The target is a sulfurtransferase TusA family protein from the Terrabacteria group.

Target sequence: MTGMTGSPPRILDLRGVGCPLNYVKCRVALDRAAPGERIEMWLDHGEPEENVPRSCEEDGIPVLLVEDSAQGYVRVVVERSEGS

Starting nanobody, numbered sequentially along the chain: QVQLVESGGGSVQAGGSLRLSCAASGKGFHPINMGWFRQAPGKEREGVAALRTLTGKTYYADSVKGRFTVSLDNAKNTVYLQMNSLKPEDTALYYCAAINSGYYVTIDPGEYSYWGQGTQVTVSA

Here is the predicted structure of the unmutated complex.
């Protein structure tokens, strides 16, 4: 298990997109993603950074990271659920 | 820079109660797990209680279940530990910890990146 593993998450740029449309776009991207694939969202501060991660977790979508970027947006990584 | 500041420690007789507070501050800090840990002299640090900030889901060590309650005030970025029915074996230095990543709520200290300075709890017989 040493060395590089996994692909970087696919970027979904949601800066400038308000609630609830930002969450709709998140869900569409996840529906189109492969099981286990991660998506990194870029969210504005304020309602997006509070509401989108909460909505994900309420819907059973794991939020794996929440972090400010140096460029002033909030980075949020989520994962498409594995099919069984 | 992230700061976690505990308060509310002290001395109490067995059967008593204490409430610990941990205020989190720091530009850009988005904790998704917050928890309470403790270390008695000569022992390893152990998990006490934790909560997932996004859902409020909690997890407790068996030794404190039913006696301790962890809760969160999102508006103040403050996590609390209500400790009831205290016992001498609860005597320890209590730490608040946080992290902005991870899949699920956990009391594994190895999963946490940000730590407070600790607040002493002493329970006398």
């Amino acid at each position: 298990m040493t060395g590089m593993t996994g692909s970087p998450p696919r970027i979904l740029d949601l800066r400038g997109v308000g609630c609830p449309l930002n969450y709709v776009k998140c869900r569409v991207a996840l529906d189109r993603a492969a099981p286990g694939e991660r998506i990194e969202m870029w969210l504005d501060h304020g309602e997006p950074e509070e509401n989108v991660p909460r909505s994900c977790e309420e819907d059973g979508i794991p939020v794996l990271l929440v972090e400010d970027s140096a460029q002033g947006y909030v980075r949020v990584v989520v994962e498409r659920s594995e099919g069984s | 820079q992230v700061q976690l500041v505990e308060s509310g420690g002290g001395s109490v007789q067995a059967g008593g109660s204490l409430r610990l507070s941990c205020a989190a501050s720091g530009k850009g800090f988005h904790p998704i797990n917050m928890g309470w840990f403790r270390q008695a002299p000569g022992k390893e640090r152990e998990g006490v209680a934790a909560l997932r900030t996004l859902t409020g889901k909690t997890y407790y060590a068996d030794s404190v279940k039913g006696r301790f309650t962890v809760s969160l005030d999102n508006a103040k970025n403050t996590v609390y530990l209500q400790m009831n029915s205290l016992k001498p074996e609860d005597t320890a230095l209590y730490y608040c910890a946080a992290i902005n990543s991870g899949y699920y709520v956990t009391i594994d200290p190895g999963e946490y990146s940000y730590w407070g300075q600790g607040t002493q709890v002493t329970v006398s017989a």

Every structure and binding outcome here comes from prediction, not from measurement.

Our model suggests that R52V greatly hinders recognition of the target. In the starting design, Arg52 of CDR2 forms a salt bridge with the target's helical Glu57 and a hydrogen bond to the backbone of its Val63. Valine is short and uncharged and can supply neither, which may be why the mutant has no reliable docked position. Arg52 stays.

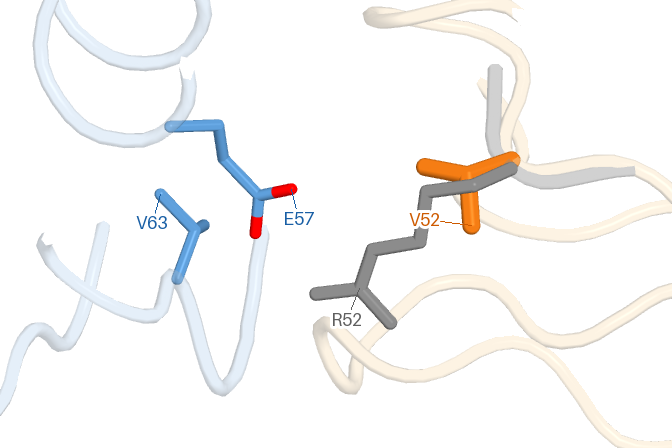
R52V laid onto the earlier design's pose near Glu57 and Val63, with the old side chain gray, the new one orange and target residues blue. The close-ups each come from a single predicted structure, whose polar contacts are dashed; the discussion ignores those that don't recur across predictions.

For the G28R mutant, binding to the target probably improves. Gly28 in CDR1 only grazes the target's Asp68. Arginine forms salt bridges with both Asp68 and Glu49 of the target, rests against Asp68 and His45, and hydrogen-bonds to that histidine. A long cationic side chain seems to exploit an acidic patch that glycine leaves unused. This becomes the best design so far, and Arg28 is carried forward.

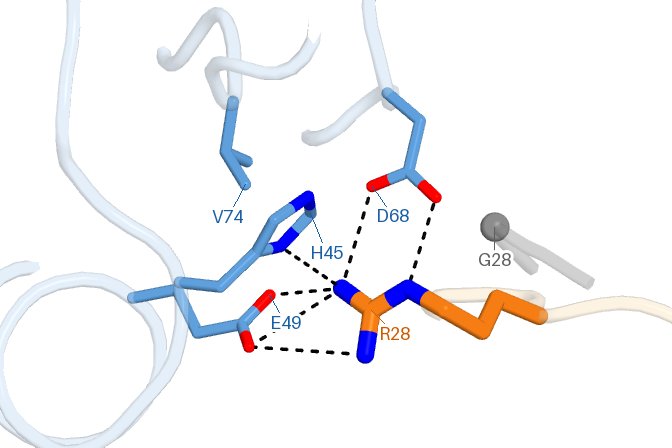
G28R beside the target's His45, Glu49 and Asp68.

R52W with N100H is predicted to be strongly unfavorable. No dependable complex emerges. Tryptophan cannot replace the charge that Arg52 offers the target's Glu57. Asn100 in CDR3 pairs backbone to backbone with the target's Val66 and makes a further hydrogen bond to that residue's main chain, an arrangement a histidine ring might disturb. The effects cannot be separated, and neither substitution is kept.

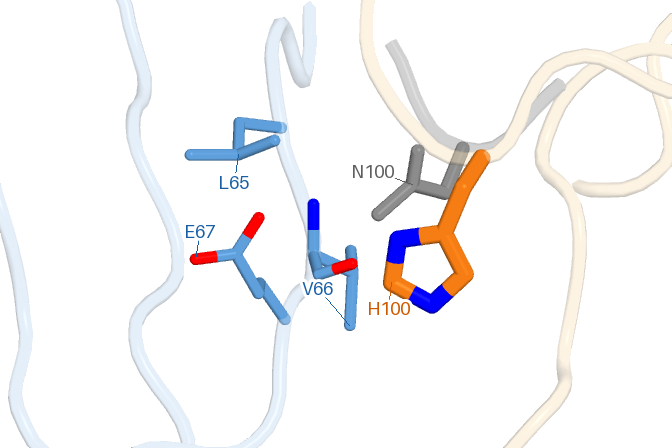
N100H laid onto the earlier design's pose, beside the target's Leu65, Val66 and Glu67.

Our model suggests that S101N with Y103F severely weakens recognition. In the best design so far, Ser101 of CDR3 just brushes the target's Leu64 and Leu65, while Tyr103 lies against its Leu64 and Glu79 and hydrogen-bonds to its Arg38 and Glu79. Phenylalanine lacks the hydroxyl for such bonds, and asparagine adds bulk beside the paired backbones. Either could account for the mutant's failure to settle into a credible pose. Both are dropped.

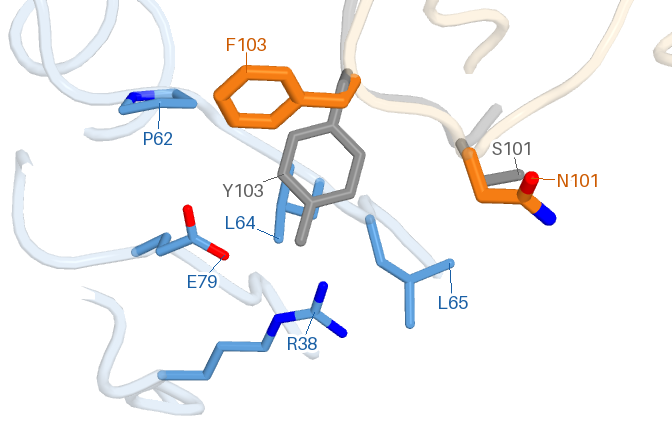
Y103F and S101N near the target's Arg38, Leu64, Leu65 and Glu79.

For the R52Y mutant, binding probably deteriorates sharply. The model again cannot place the nanobody with confidence. Tyrosine can donate a hydrogen bond but cannot form a salt bridge with the target's Glu57. Since a small aliphatic and a polar aromatic replacement both fare badly on their own, arginine's combination of charge and reach appears to be what matters. Arg52 is retained.

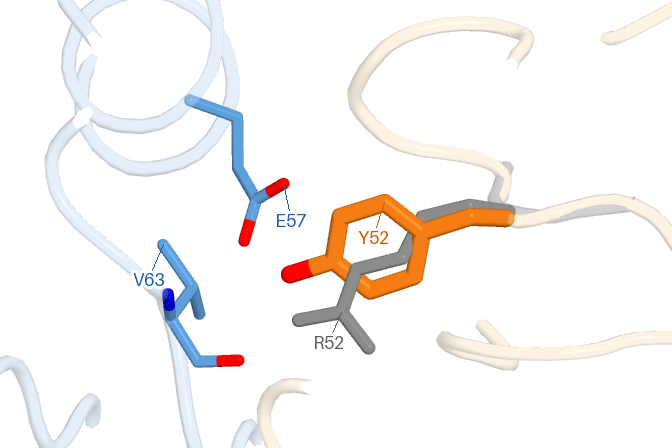
R52Y laid onto the earlier design's pose, near the target's Glu57 and Val63.

S101F comes out as unfavorable in the prediction. Phenylalanine turns serine's glancing contact into real packing against the target's Leu64, but the neighboring binder residue Asn100 loses its hydrogen bonds to the target's Val66. The ring probably shifts CDR3 away from the strand, and the added nonpolar contact does not seem to repay that loss. Ser101 stays.

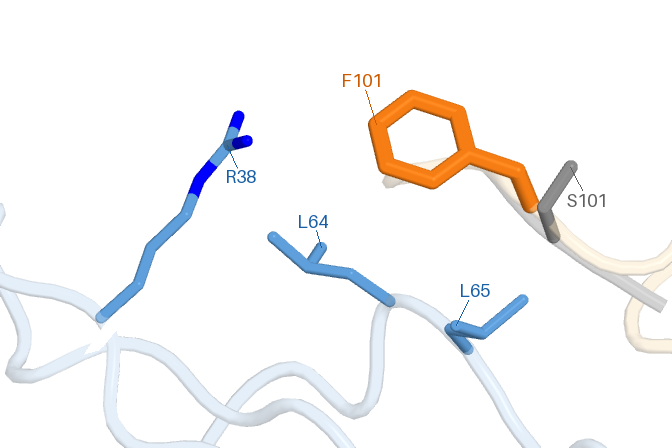
S101F beside the target's Arg38, Leu64 and Leu65.

Our model suggests that H30R with Y103K leaves recognition about the same. His30 in CDR1 sits against the target's Val66 and Glu67 and hydrogen-bonds to its Asp68. Arginine keeps only the Val66 contact but adds salt bridges to the target's Glu49 and Glu50. Lys103 trades tyrosine's hydrogen bonds for a salt bridge with the target's Glu79, and lies along its Pro62 and Leu64. Each substitution may be neutral, or one may offset the other. The best design so far is unchanged.

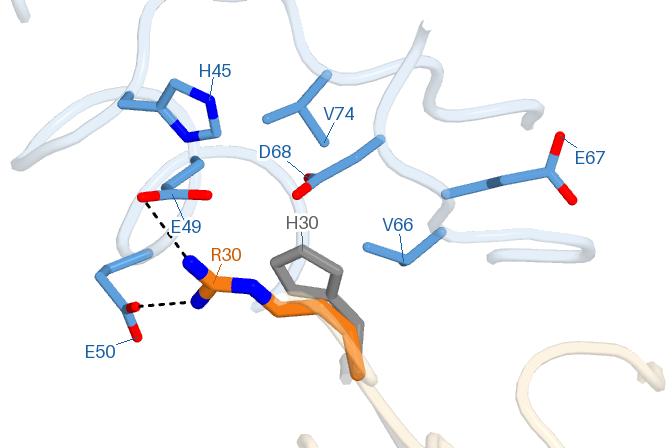
H30R among the target's Glu49, Glu50, Val66, Glu67 and Asp68.

For the I32V mutant, binding probably weakens. Ile32 in CDR1 nestles against the target's Leu65 and Val66, whereas valine, one carbon smaller, makes only faint contact with its Val63 and Val66. This nonpolar stretch of the target seems to need a side chain long enough to reach it. The substitution is discarded.

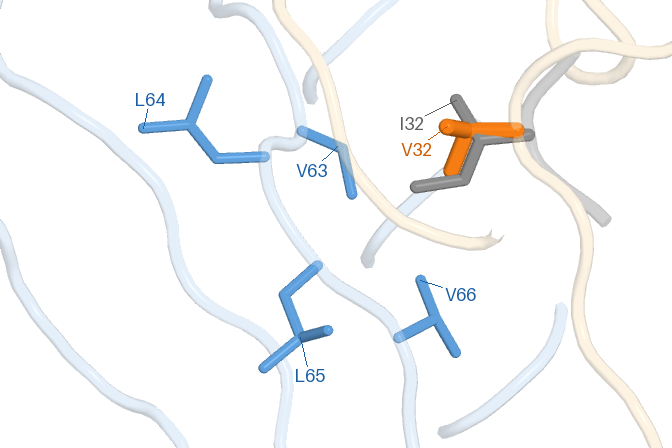
I32V facing the target's Val63, Leu64, Leu65 and Val66.

Y103D is computed to be unfavorable. Aspartate still touches the target's Leu64 but loses tyrosine's hydrogen bonds to the target's Arg38 and Glu79, along with the packing on Glu79. It is probably too short to reach these partners, and its negative charge is a poor match for the glutamate. Tyr103 remains in the best design so far.

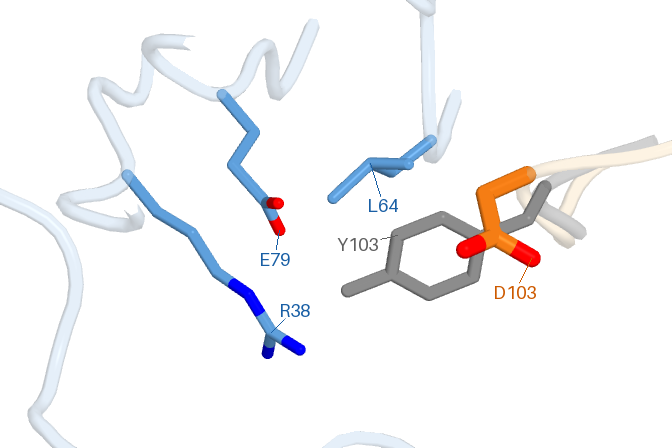
Y103D near the target's Arg38, Leu64 and Glu79.

Our model suggests that R52S with L54R badly impairs recognition. No trustworthy pose is found. Serine gives up arginine's hold on the target's Glu57 and Val63. The binder's Leu54, also in CDR2, normally covers the target's Pro53, Glu57 and Val63, and an arginine there evidently does not make up for the one removed. Losing Arg52 could be enough to explain the result, so L54R cannot be judged alone. Neither is kept.

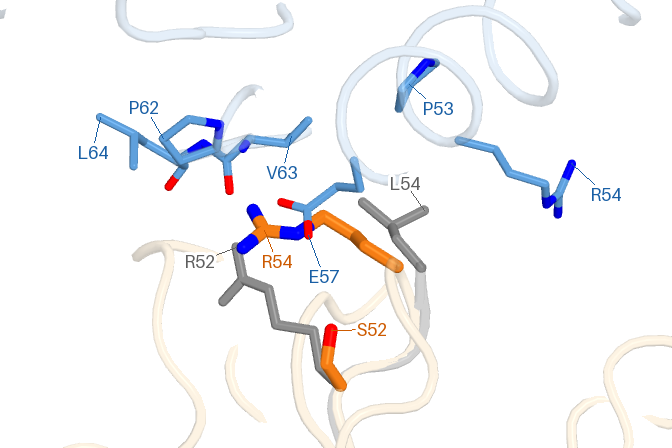
L54R and R52S laid onto the earlier design's pose, near the target's Pro53, Arg54, Glu57 and Val63.

For the mutant carrying L54Y and G102L, binding probably deteriorates. Tyr54 keeps contact with the target's Pro53 and Glu57 and reaches its Arg54 and Val66, but leaves Val63. In CDR3, Gly102 makes a main-chain hydrogen bond with the target's Leu64; leucine loses it and only skims the target's Val63 and Leu64. The adjacent Tyr103 also lets go of the target's Glu79. This hints that the loop has little room for a side chain at 102, though L54Y may contribute. Both are rejected.

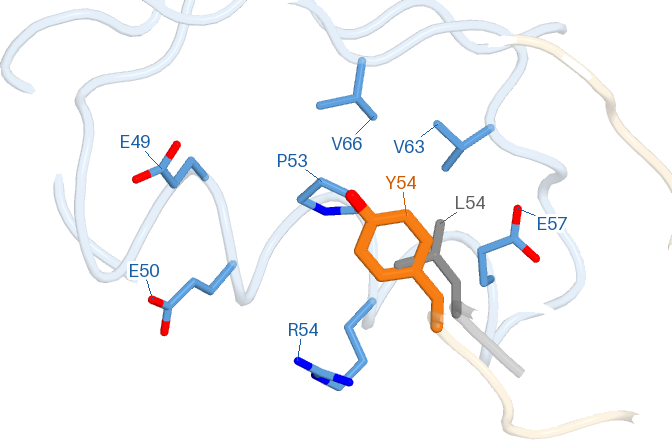
L54Y beside the target's Pro53, Arg54, Glu57, Val63 and Val66.

H30Q with G102P is predicted to be highly unfavorable. The nanobody has no convincing placement. Proline lacks an amide hydrogen and restricts the backbone, so it is a plausible threat to the pairing between Gly102 and the target's Leu64. Glutamine may also fail to reproduce the contacts of His30 with the target's Val66, Glu67 and Asp68. Neither is tested alone, and both original residues stay.

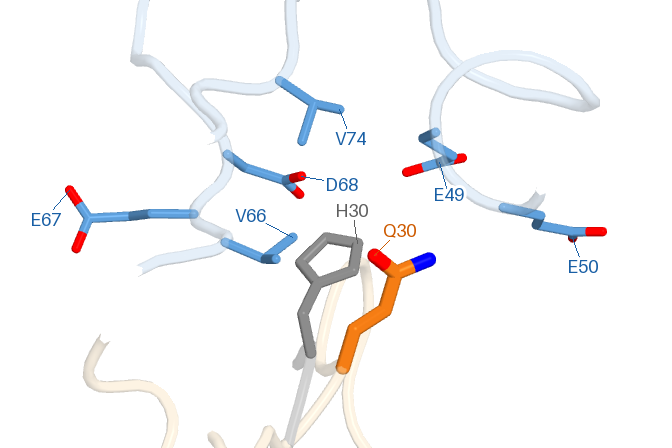
H30Q laid onto the earlier design's pose, near the target's Val66, Glu67 and Asp68.

Our model suggests that I32L with T55I enhances recognition. Leu32 spreads across the target's Val63, Leu64 and Leu65, where isoleucine meets Leu65 and Val66. In CDR2, Ile55 keeps threonine's contact with the target's Glu57 and extends to its Glu58, presumably along their aliphatic portions. Broader packing at either site could explain the gain. Both are carried forward in the new best design so far.

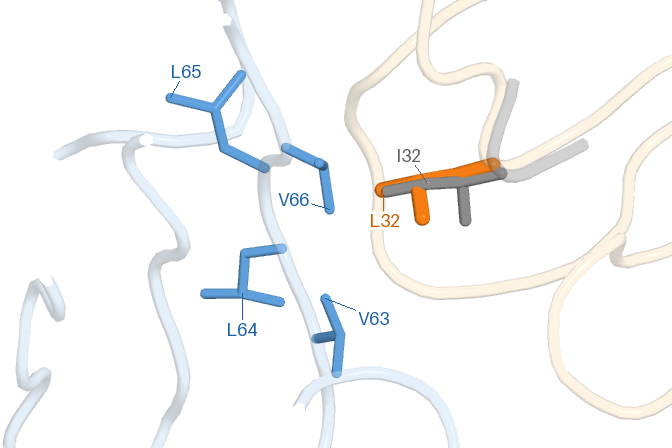
I32L against the target's Val63, Leu64, Leu65 and Val66.

For the I55F and Y103H double mutant, binding probably falls off steeply. Phe55 touches the target's Glu58 but no longer its Glu57. His103 rests on the target's Pro62 and Leu64 and lacks tyrosine's hydrogen bonds to Arg38 and Glu79. Histidine may be too short to engage the glutamate, but the blame cannot be assigned to one substitution. Neither is adopted.

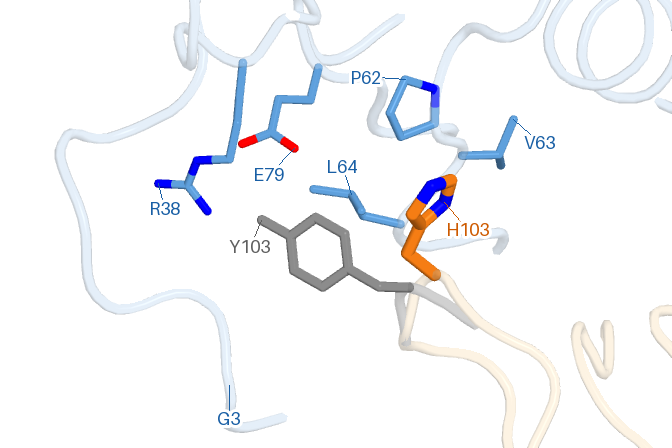
Y103H near the target's Arg38, Pro62, Leu64 and Glu79.

L32M with I55L is computed to be very unfavorable. Met32 meets the target's Val63 and Val66 but leaves Leu64 and Leu65. Leu55 adds the target's Arg54 to its contacts with Glu57 and Glu58, and the binder's Arg52 gains packing on Glu57. In CDR3, however, Asn100 loses its hydrogen bonds to the target's Val66, and Tyr103 its bond to Arg38. These conservative substitutions seem to shift how the nanobody sits, though the contacts do not show which is responsible. Leu32 and Ile55 stay.

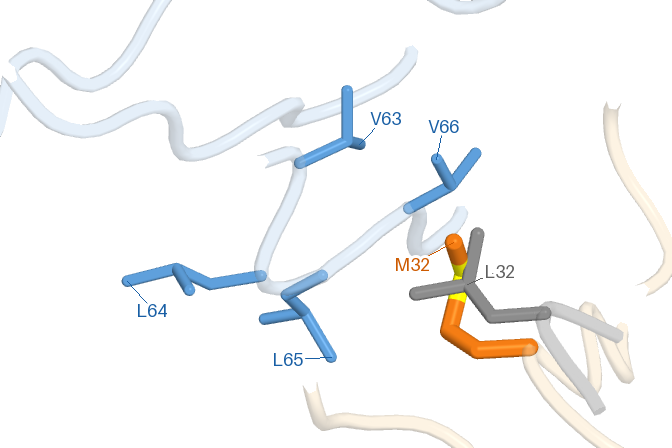
L32M facing the target's Val63, Leu64, Leu65 and Val66.

Our model suggests that Y103R enhances recognition. Arginine preserves the packing against the target's Leu64 and replaces tyrosine's hydrogen bonds to Arg38 and Glu79 with a salt bridge to Glu79. The binder's Leu32 also gains contact with the target's Val66. A long side chain with a positive tip seems to suit this site, consistent with the poor result for aspartate and the tolerance of lysine alongside H30R. Arg103 is kept.

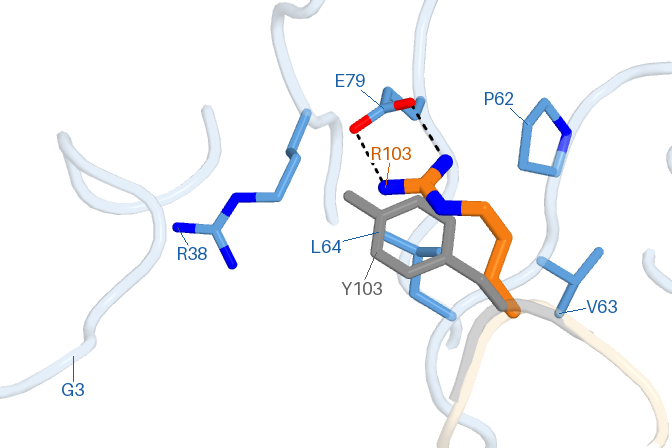
Y103R beside the target's Arg38, Leu64 and Glu79.

The best design overall carries G28R, I32L, T55I and Y103R. It is predicted to bind far better than the starting nanobody, and its interface is modeled with confidence.

Final sequence: QVQLVESGGGSVQAGGSLRLSCAASGKRFHPLNMGWFRQAPGKEREGVAALRTLIGKTYYADSVKGRFTVSLDNAKNTVYLQMNSLKPEDTALYYCAAINSGRYVTIDPGEYSYWGQGTQVTVSA

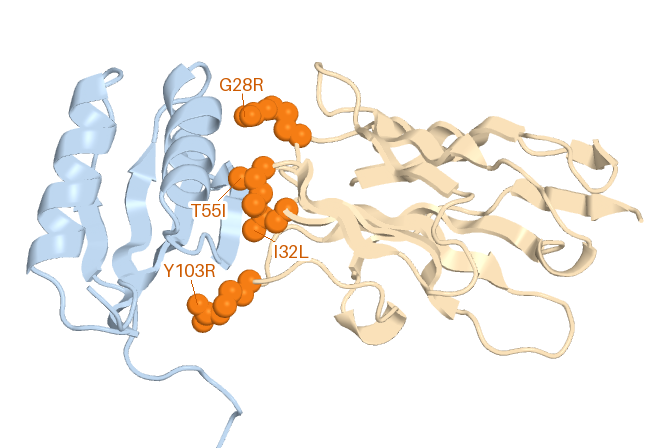
The whole final complex, with the target pale blue, the binder pale orange and the side chains that differ from the start as orange spheres.

The predictions favor a binder that pairs its backbone with the target's Leu64–Val66 strand and places positive charges on the surrounding acidic residues. Asn100 and Gly102 provide the pairing, with a small serine between them. Arg52 engages the target's Glu57 and Val63 backbone, and every mutant lacking it loses a reliable pose. Arg28 serves the target's Glu49 and Asp68, Arg103 serves its Glu79, and His30 adds a hydrogen bond to Asp68. Medium-sized aliphatic side chains complete the fit: Leu32 on the target's Val63, Leu65 and Val66, and Leu54 and Ile55 on the helix around its Glu57.

The predictions argue against replacing Arg52, shortening residue 32, placing an acid at 103 or putting a bulky ring at 101. Replacing Gly102 also looks risky, although it is only tried alongside other substitutions. Extra side-chain contact does not appear to pay when it costs the backbone hydrogen bonds to the target's strand.